# Nanobody mutations against a YlxR family protein

Target, a YlxR family protein from the Terrabacteria group: MTRKKHKPQRTCIVCRETQDKRALIRVVRTPEGRIIIDPTGKANGRGAYLCHQQSCWQKGLQKKLLANALKITPSAEDVVALQEYLDTKLAEV

Starting nanobody: QVQLVESGGGLVQAGGTLKLSCAASGSTSGIVSMAWYRQAPGKQRELVASITSSGRTLYADSVKGRFTISKDNAENTLYLRMNSLKPEDTAVYYCKAFESSGYNFENYWGQGTQVTVSS

Modelled complex:
Amino acid sequence: MTRKKHKPQRTCIVCRETQDKRALIRVVRTPEGRIIIDPTGKANGRGAYLCHQQSCWQKGLQKKLLANALKITPSAEDVVALQEYLDTKLAEV
Amino acid sequence: QVQLVESGGGLVQAGGTLKLSCAASGSTSGIVSMAWYRQAPGKQRELVASITSSGRTLYADSVKGRFTISKDNAENTLYLRMNSLKPEDTAVYYCKAFESSGYNFENYWGQGTQVTVSS
Repeated sequence: MTRKKHKPQRTCIVCRETQDKRALIRVVRTPEGRIIIDPTGKANGRGAYLCHQQSCWQKGLQKKLLANALKITPSAEDVVALQEYLDTKLAEV
Repeated sequence: QVQLVESGGGLVQAGGTLKLSCAASGSTSGIVSMAWYRQAPGKQRELVASITSSGRTLYADSVKGRFTISKDNAENTLYLRMNSLKPEDTAVYYCKAFESSGYNFENYWGQGTQVTVSS
């Protein structure tokens, strides 16, 4: 009998590439309606996933893309915070 | 639509000071943050500093304590005061404005201004 390990996979909302979910950035809508980065993958709420590439981050923060993925219109303040986090904390740029 | 024009770049010796300006014009009421980015030859564009419409600022670690971002809301002008300049600060500096409109978020970029720091 051969046992196969299943790796949870997710698809980037921008480039549509599928990867191990641990290789992606999770953006989550919290129950309170906030949109935040979830580095651990454990935050409650609906998630959307982005590649660790600047081109995917920047396109993925578009209002329609986030709204479709998270089923909420993102606030401008939340999106500014996401841009700052991505451009300073995750980037080895 | 938003137009951004940077100025104030130039050649300066290490230890020197420059003040960059970015004049914003057009439909500026939807701007919710502005920022300075820079790009050195062979490197990716990086965030230097940002300021939100509420006045919250953020700086890259490499410039903290040396650079100050500010905005004159009456003049719609963003500033970057750069003190204690180093050769590593040599780059094209870009102004960015982030606009929230009814249908989209938009990023507007200036053409850039060259800063060169000689040793």

The site comprises a loop stretch of the target at Q62–K64, another at I72–S75, and a helical face from A76 to T88. At the start, the binder's CDR3 sets F98 against target V79, V80 and Q83, and F105 against K63, P74, A76 and V79. In CDR2, S50, R56 and L58 gather around target E84, while framework Y37 and L47 meet target D87.

All structures and binding effects here are computed, not measured, and may be mistaken. Numbering is sequential along each chain, without an antibody scheme. Mutations are always in the binder, and each candidate is compared with the parent sequence, the best design up to that point.

## 1. L58F, S100Q, N104S

The predicted effect is strongly positive. In CDR2, the larger F58 keeps leucine's contact with target E84 and also reaches T88. In CDR3, Q100 remains peripheral, but S104 settles against target K63, and binder F105 gains a backbone hydrogen bond to that lysine. Either loop could account for the gain. This candidate becomes the parent sequence.

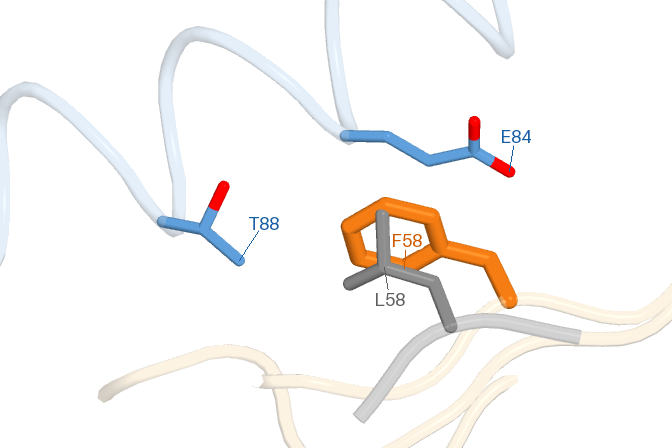
L58F beside target E84 and T88, with the old side chain gray, the new one orange and target residues blue. The close-ups each come from a single predicted structure, whose polar contacts are dashed; some don't hold up in repeat predictions, and the text doesn't count them.

## 2. F58L, K96S

This pair has a large negative predicted effect. L58 no longer reaches target T88, and the short S96 loses lysine's hydrogen bond to target Q83. Binder S50 also loses its bond to E84. The ring at 58 may support its neighbours, although the two mutations cannot be separated.

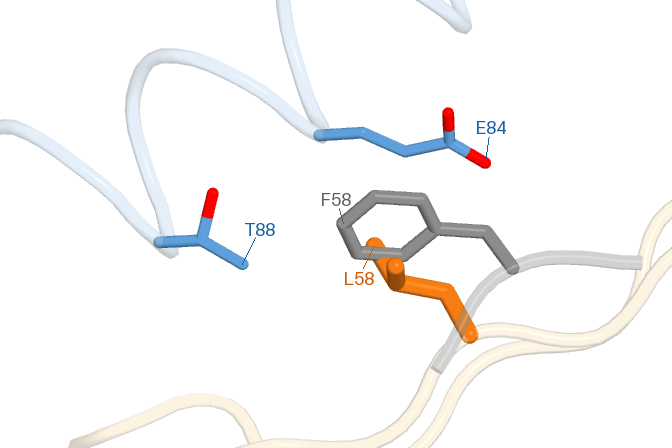
F58L with target E84 and T88.

## 3. E99R, Y103D, S104D, F105W

The predicted effect of these CDR3 mutations is negative. Position 99 has no steady contact either way, and both aspartates only graze the target. The bulkier W105 lacks the backbone bond to target K63, and binder E106 loses its salt bridge there, suggesting a less well seated loop.

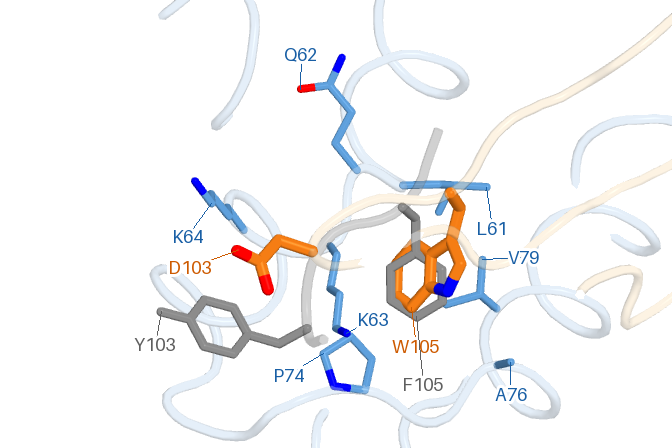
F105W and Y103D with target L61, Q62, K63, K64, P74, A76 and V79.

## 4. F58D, F98D, Y103D

Here the predicted effect is sharply negative, and no reliable complex emerges. In the parent sequence, these rings cover target E84/T88, V79/V80/Q83 and K64/T73, respectively. Aspartate plausibly suits neither the acidic E84 nor the nonpolar valines, but the candidate says little about position 103 itself.

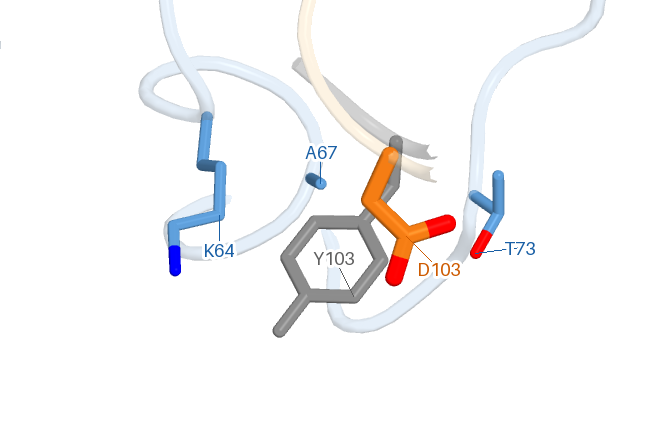
Y103D laid onto the parent's pose, with target K64, A67 and T73.

## 5. R56W, F58W

The two tryptophans have a strongly negative predicted effect. The binder's placement becomes uncertain, so the explanation rests on the old contacts. W56 cannot replace arginine's salt bridge to target E84, and adjacent indole rings may crowd the helix.

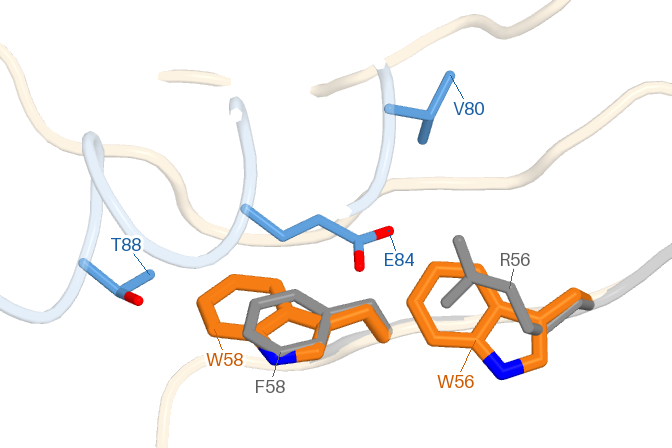
R56W and F58W laid onto the parent's pose, with target V80, E84 and T88.

## 6. S50H, R56F, F58T, S104I

A large negative effect is predicted, and the binder shifts. The CDR2 residues that surrounded target E84 now lie elsewhere: H50 on V80, F56 on Q62, and T58 on A76, V79 and V80. I104 has no steady contact. Losing both the hydrogen bond and the salt bridge to E84 probably removes an anchor.

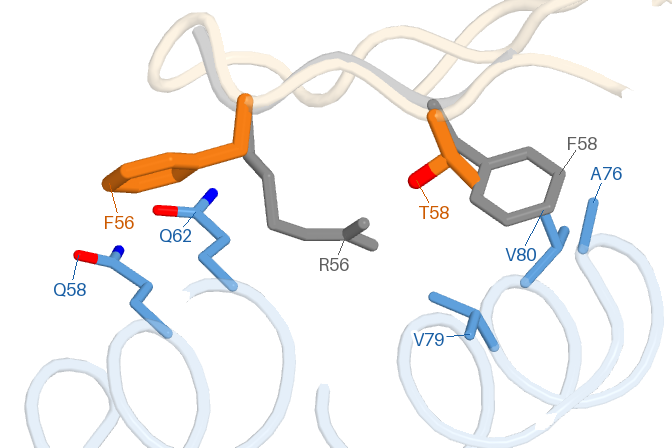
F58T and R56F, with the old binder laid onto the new pose, near target Q58, Q62, A76, V79 and V80.

## 7. V32L, Y103R, S104D, N107M

The predicted effect is markedly negative, with no dependable pose. Previously, V32 in CDR1 touched target A76, Y103 lay on K64 and T73, and S104 met K63. R103 may be repelled by the lysines, and methionine is a poor substitute for N107's hydrogen bond to target Q83. No single cause can be assigned.

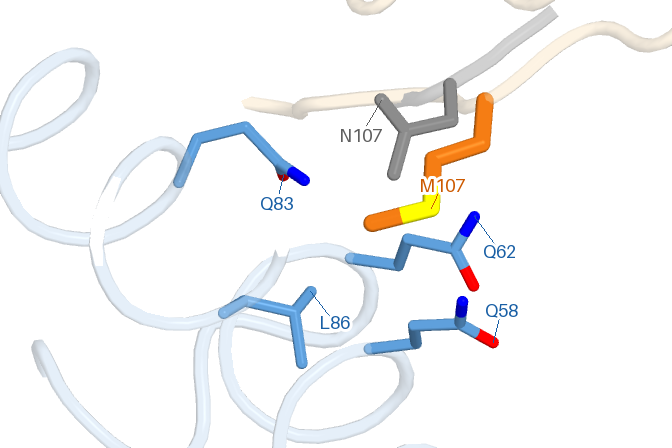
N107M with target Q58, Q62, Q83 and L86.

## 8. Y103D, N107Y

For this pair, the predicted effect is positive. D103 keeps contact with target K64, adds A67 and hydrogen-bonds to T73, its negative charge suiting the basic surroundings. Y107 retains a bond to target Q83 while extending over Q58 and Q62. Binder Q100 also gains a bond to the backbone of P74.

Y103D appeared in candidates 3 and 4, so those losses may have come from its companions. Both mutations enter the parent sequence.

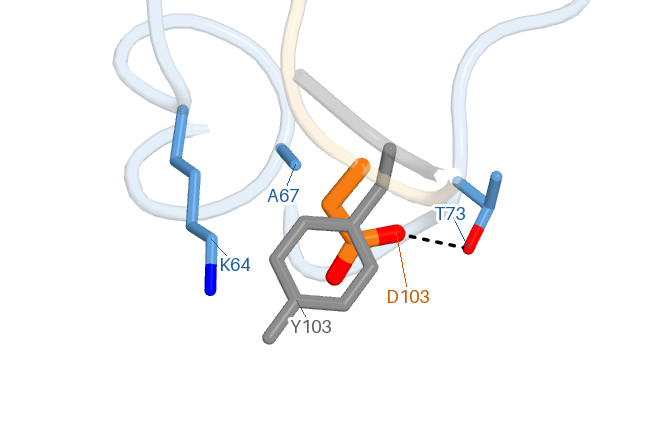
Y103D with target K64, A67 and T73.

## 9. T28I, F98L

The predicted effect is neutral. Position 28 in CDR1 makes no steady contact before or after. L98 only brushes target V79 and V80, where phenylalanine packed firmly, so the ring appears dispensable. Binder D103 trades its T73 bond for a salt bridge to K64. The parent sequence is unchanged.

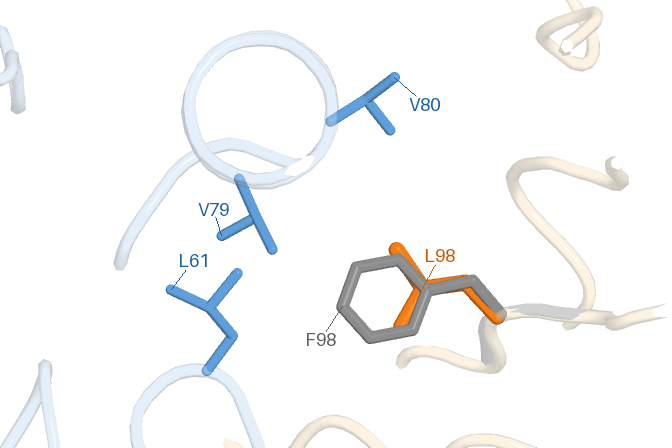
F98L with target L61, V79 and V80.

## 10. V32K, S33A, F98L, S104N

Together these have a positive predicted effect. K32 keeps the contact with target A76, while A33 and L98 sit only lightly against V80. N104, restoring the starting residue, spans both K63 and K64, and binder T52 now packs against target E77 and V80. Smaller side chains may let CDR2 approach the helix, though this is not isolated. All four mutations are carried forward.

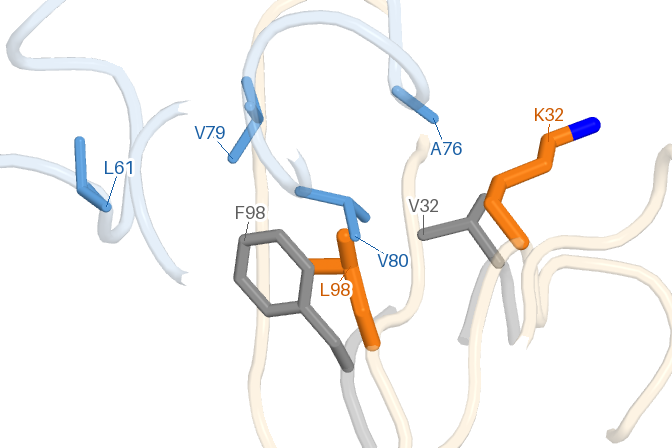
F98L and V32K with target L61, A76, V79 and V80.

## 11. K96M, Y107F

Essentially no effect is predicted. K96 now only skims target Q83, and methionine does likewise. F107 preserves tyrosine's packing on target L61 and Q62 and also meets Q83. Neither the charge at 96 nor the hydroxyl at 107 seems essential in this background. The parent sequence stays.

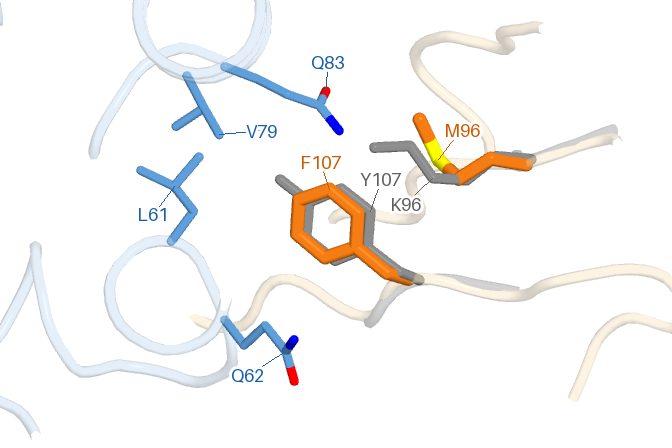
Y107F and K96M with target L61, Q62, V79 and Q83.

## 12. R56K, F105L

The predicted effect is strongly negative, and the complex cannot be placed with confidence. In the parent sequence, R56 bridges target E77 and E84, while F105 covers P74, A76 and V79. Lysine keeps the charge but lacks arginine's broad bonding group, and leucine offers less surface than a ring. Either could matter.

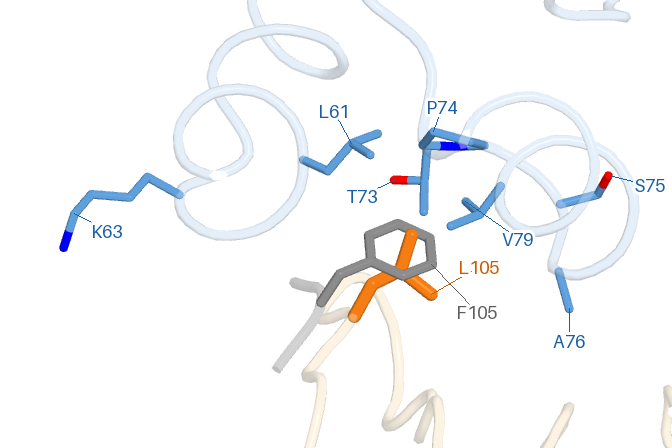
F105L with target L61, K63, T73, P74, S75, A76 and V79.

## 13. F58V, F105Y

This candidate's predicted effect is heavily negative, with no trustworthy binding geometry. Valine is probably too short to span target E84 and T88, and tyrosine adds a hydroxyl to the largely nonpolar patch at P74, A76 and V79.

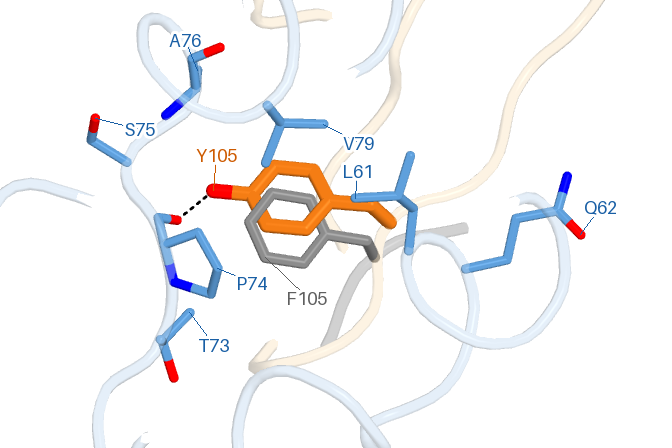
F105Y with target L61, Q62, T73, P74, S75, A76 and V79.

## 14. F105Y, E106D, Y107V

The predicted effect is negative by a wide margin. Y105 keeps the backbone bond to target K63 and adds hydrogen bonds to the P74–A76 backbone, yet it stops packing on P74, and binder Q100 loses its bond there. D106 retains the K63 salt bridge without the packing, and V107 loses target L61. The added bonds apparently do not make up for the reduced packing.

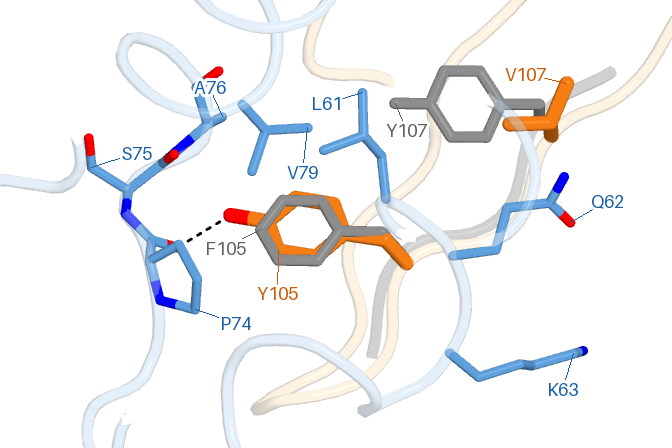
F105Y and Y107V with target L61, Q62, K63, P74, S75, A76 and V79.

## 15. K96D, F105I

These mutations carry a large negative predicted effect. I105 maintains the K63 backbone bond and touches target Q62 and V79, but leaves P74 and A76, suggesting that the bond alone is insufficient. D96 loses only a faint contact with target Q83, though its reversed charge may also count.

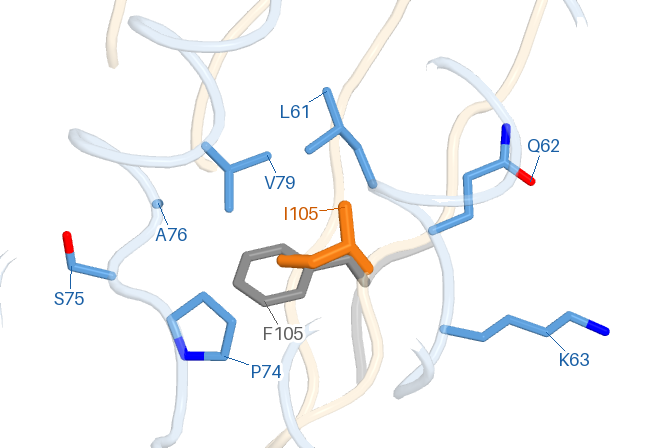
F105I with target L61, Q62, K63, P74, S75, A76 and V79.

## 16. D103Y, F105E

The predicted effect is steeply negative, and the pose is unresolved. Y103 removes the carboxylate beside target K64 and T73. Since tyrosine was tolerated there in earlier parent sequences, the likelier cause is E105, which would put a charge on the P74, A76 and V79 patch.

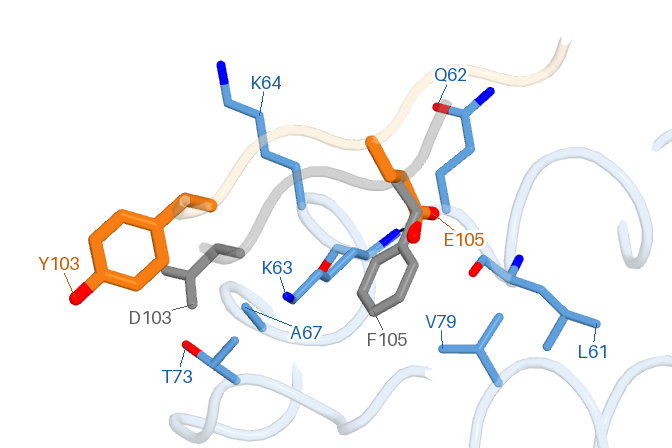
F105E and D103Y with target L61, Q62, K63, K64, A67, T73 and V79.

## The resulting design

Candidate 10 is the best overall: QVQLVESGGGLVQAGGTLKLSCAASGSTSGIKAMAWYRQAPGKQRELVASITSSGRTFYADSVKGRFTISKDNAENTLYLRMNSLKPEDTAVYYCKALEQSGDNFEYYWGQGTQVTVSS

It carries V32K, S33A, L58F, F98L, S100Q, Y103D and N107Y. Its predicted binding is far better than that of the start, and its interface is modelled with confidence.

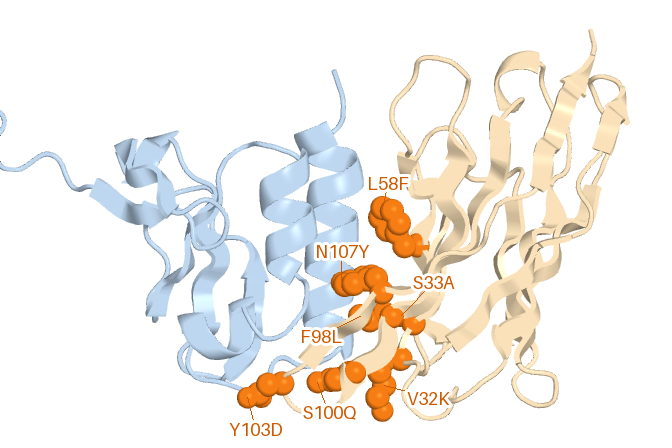
The final complex, with the target pale blue, the binder pale orange and side chains that differ from the start as orange spheres.

## What this target wants

Along the target's helix, the predictions favor hydrogen-bond donors and positive charge facing the glutamates. Binder R56 bridges E77 and E84, S50 bonds to E84, and T52 and S54 bond to E77. F58 covers E84 and T88, and framework Y37 bonds to D87.

Across the target's loops, they favor phenylalanine at binder position 105, lying on P74, A76 and V79 with its backbone bonded to K63. Around it, acidic D103 and E106 complement target K64 and K63, N104 touches both, and Q100 bonds to the P74 backbone. An aromatic ring at 107, tyrosine or phenylalanine, covers target L61 and Q62. There is some latitude for methionine at 96 and leucine at 98.

The predictions disfavor replacing R56, F58 or F105, even with similar residues. Every candidate that does so fares worse, although each carries more than one mutation, so individual costs remain inferred. Charge against the nonpolar patch, and polar bonds gained at the expense of packing, also look best avoided.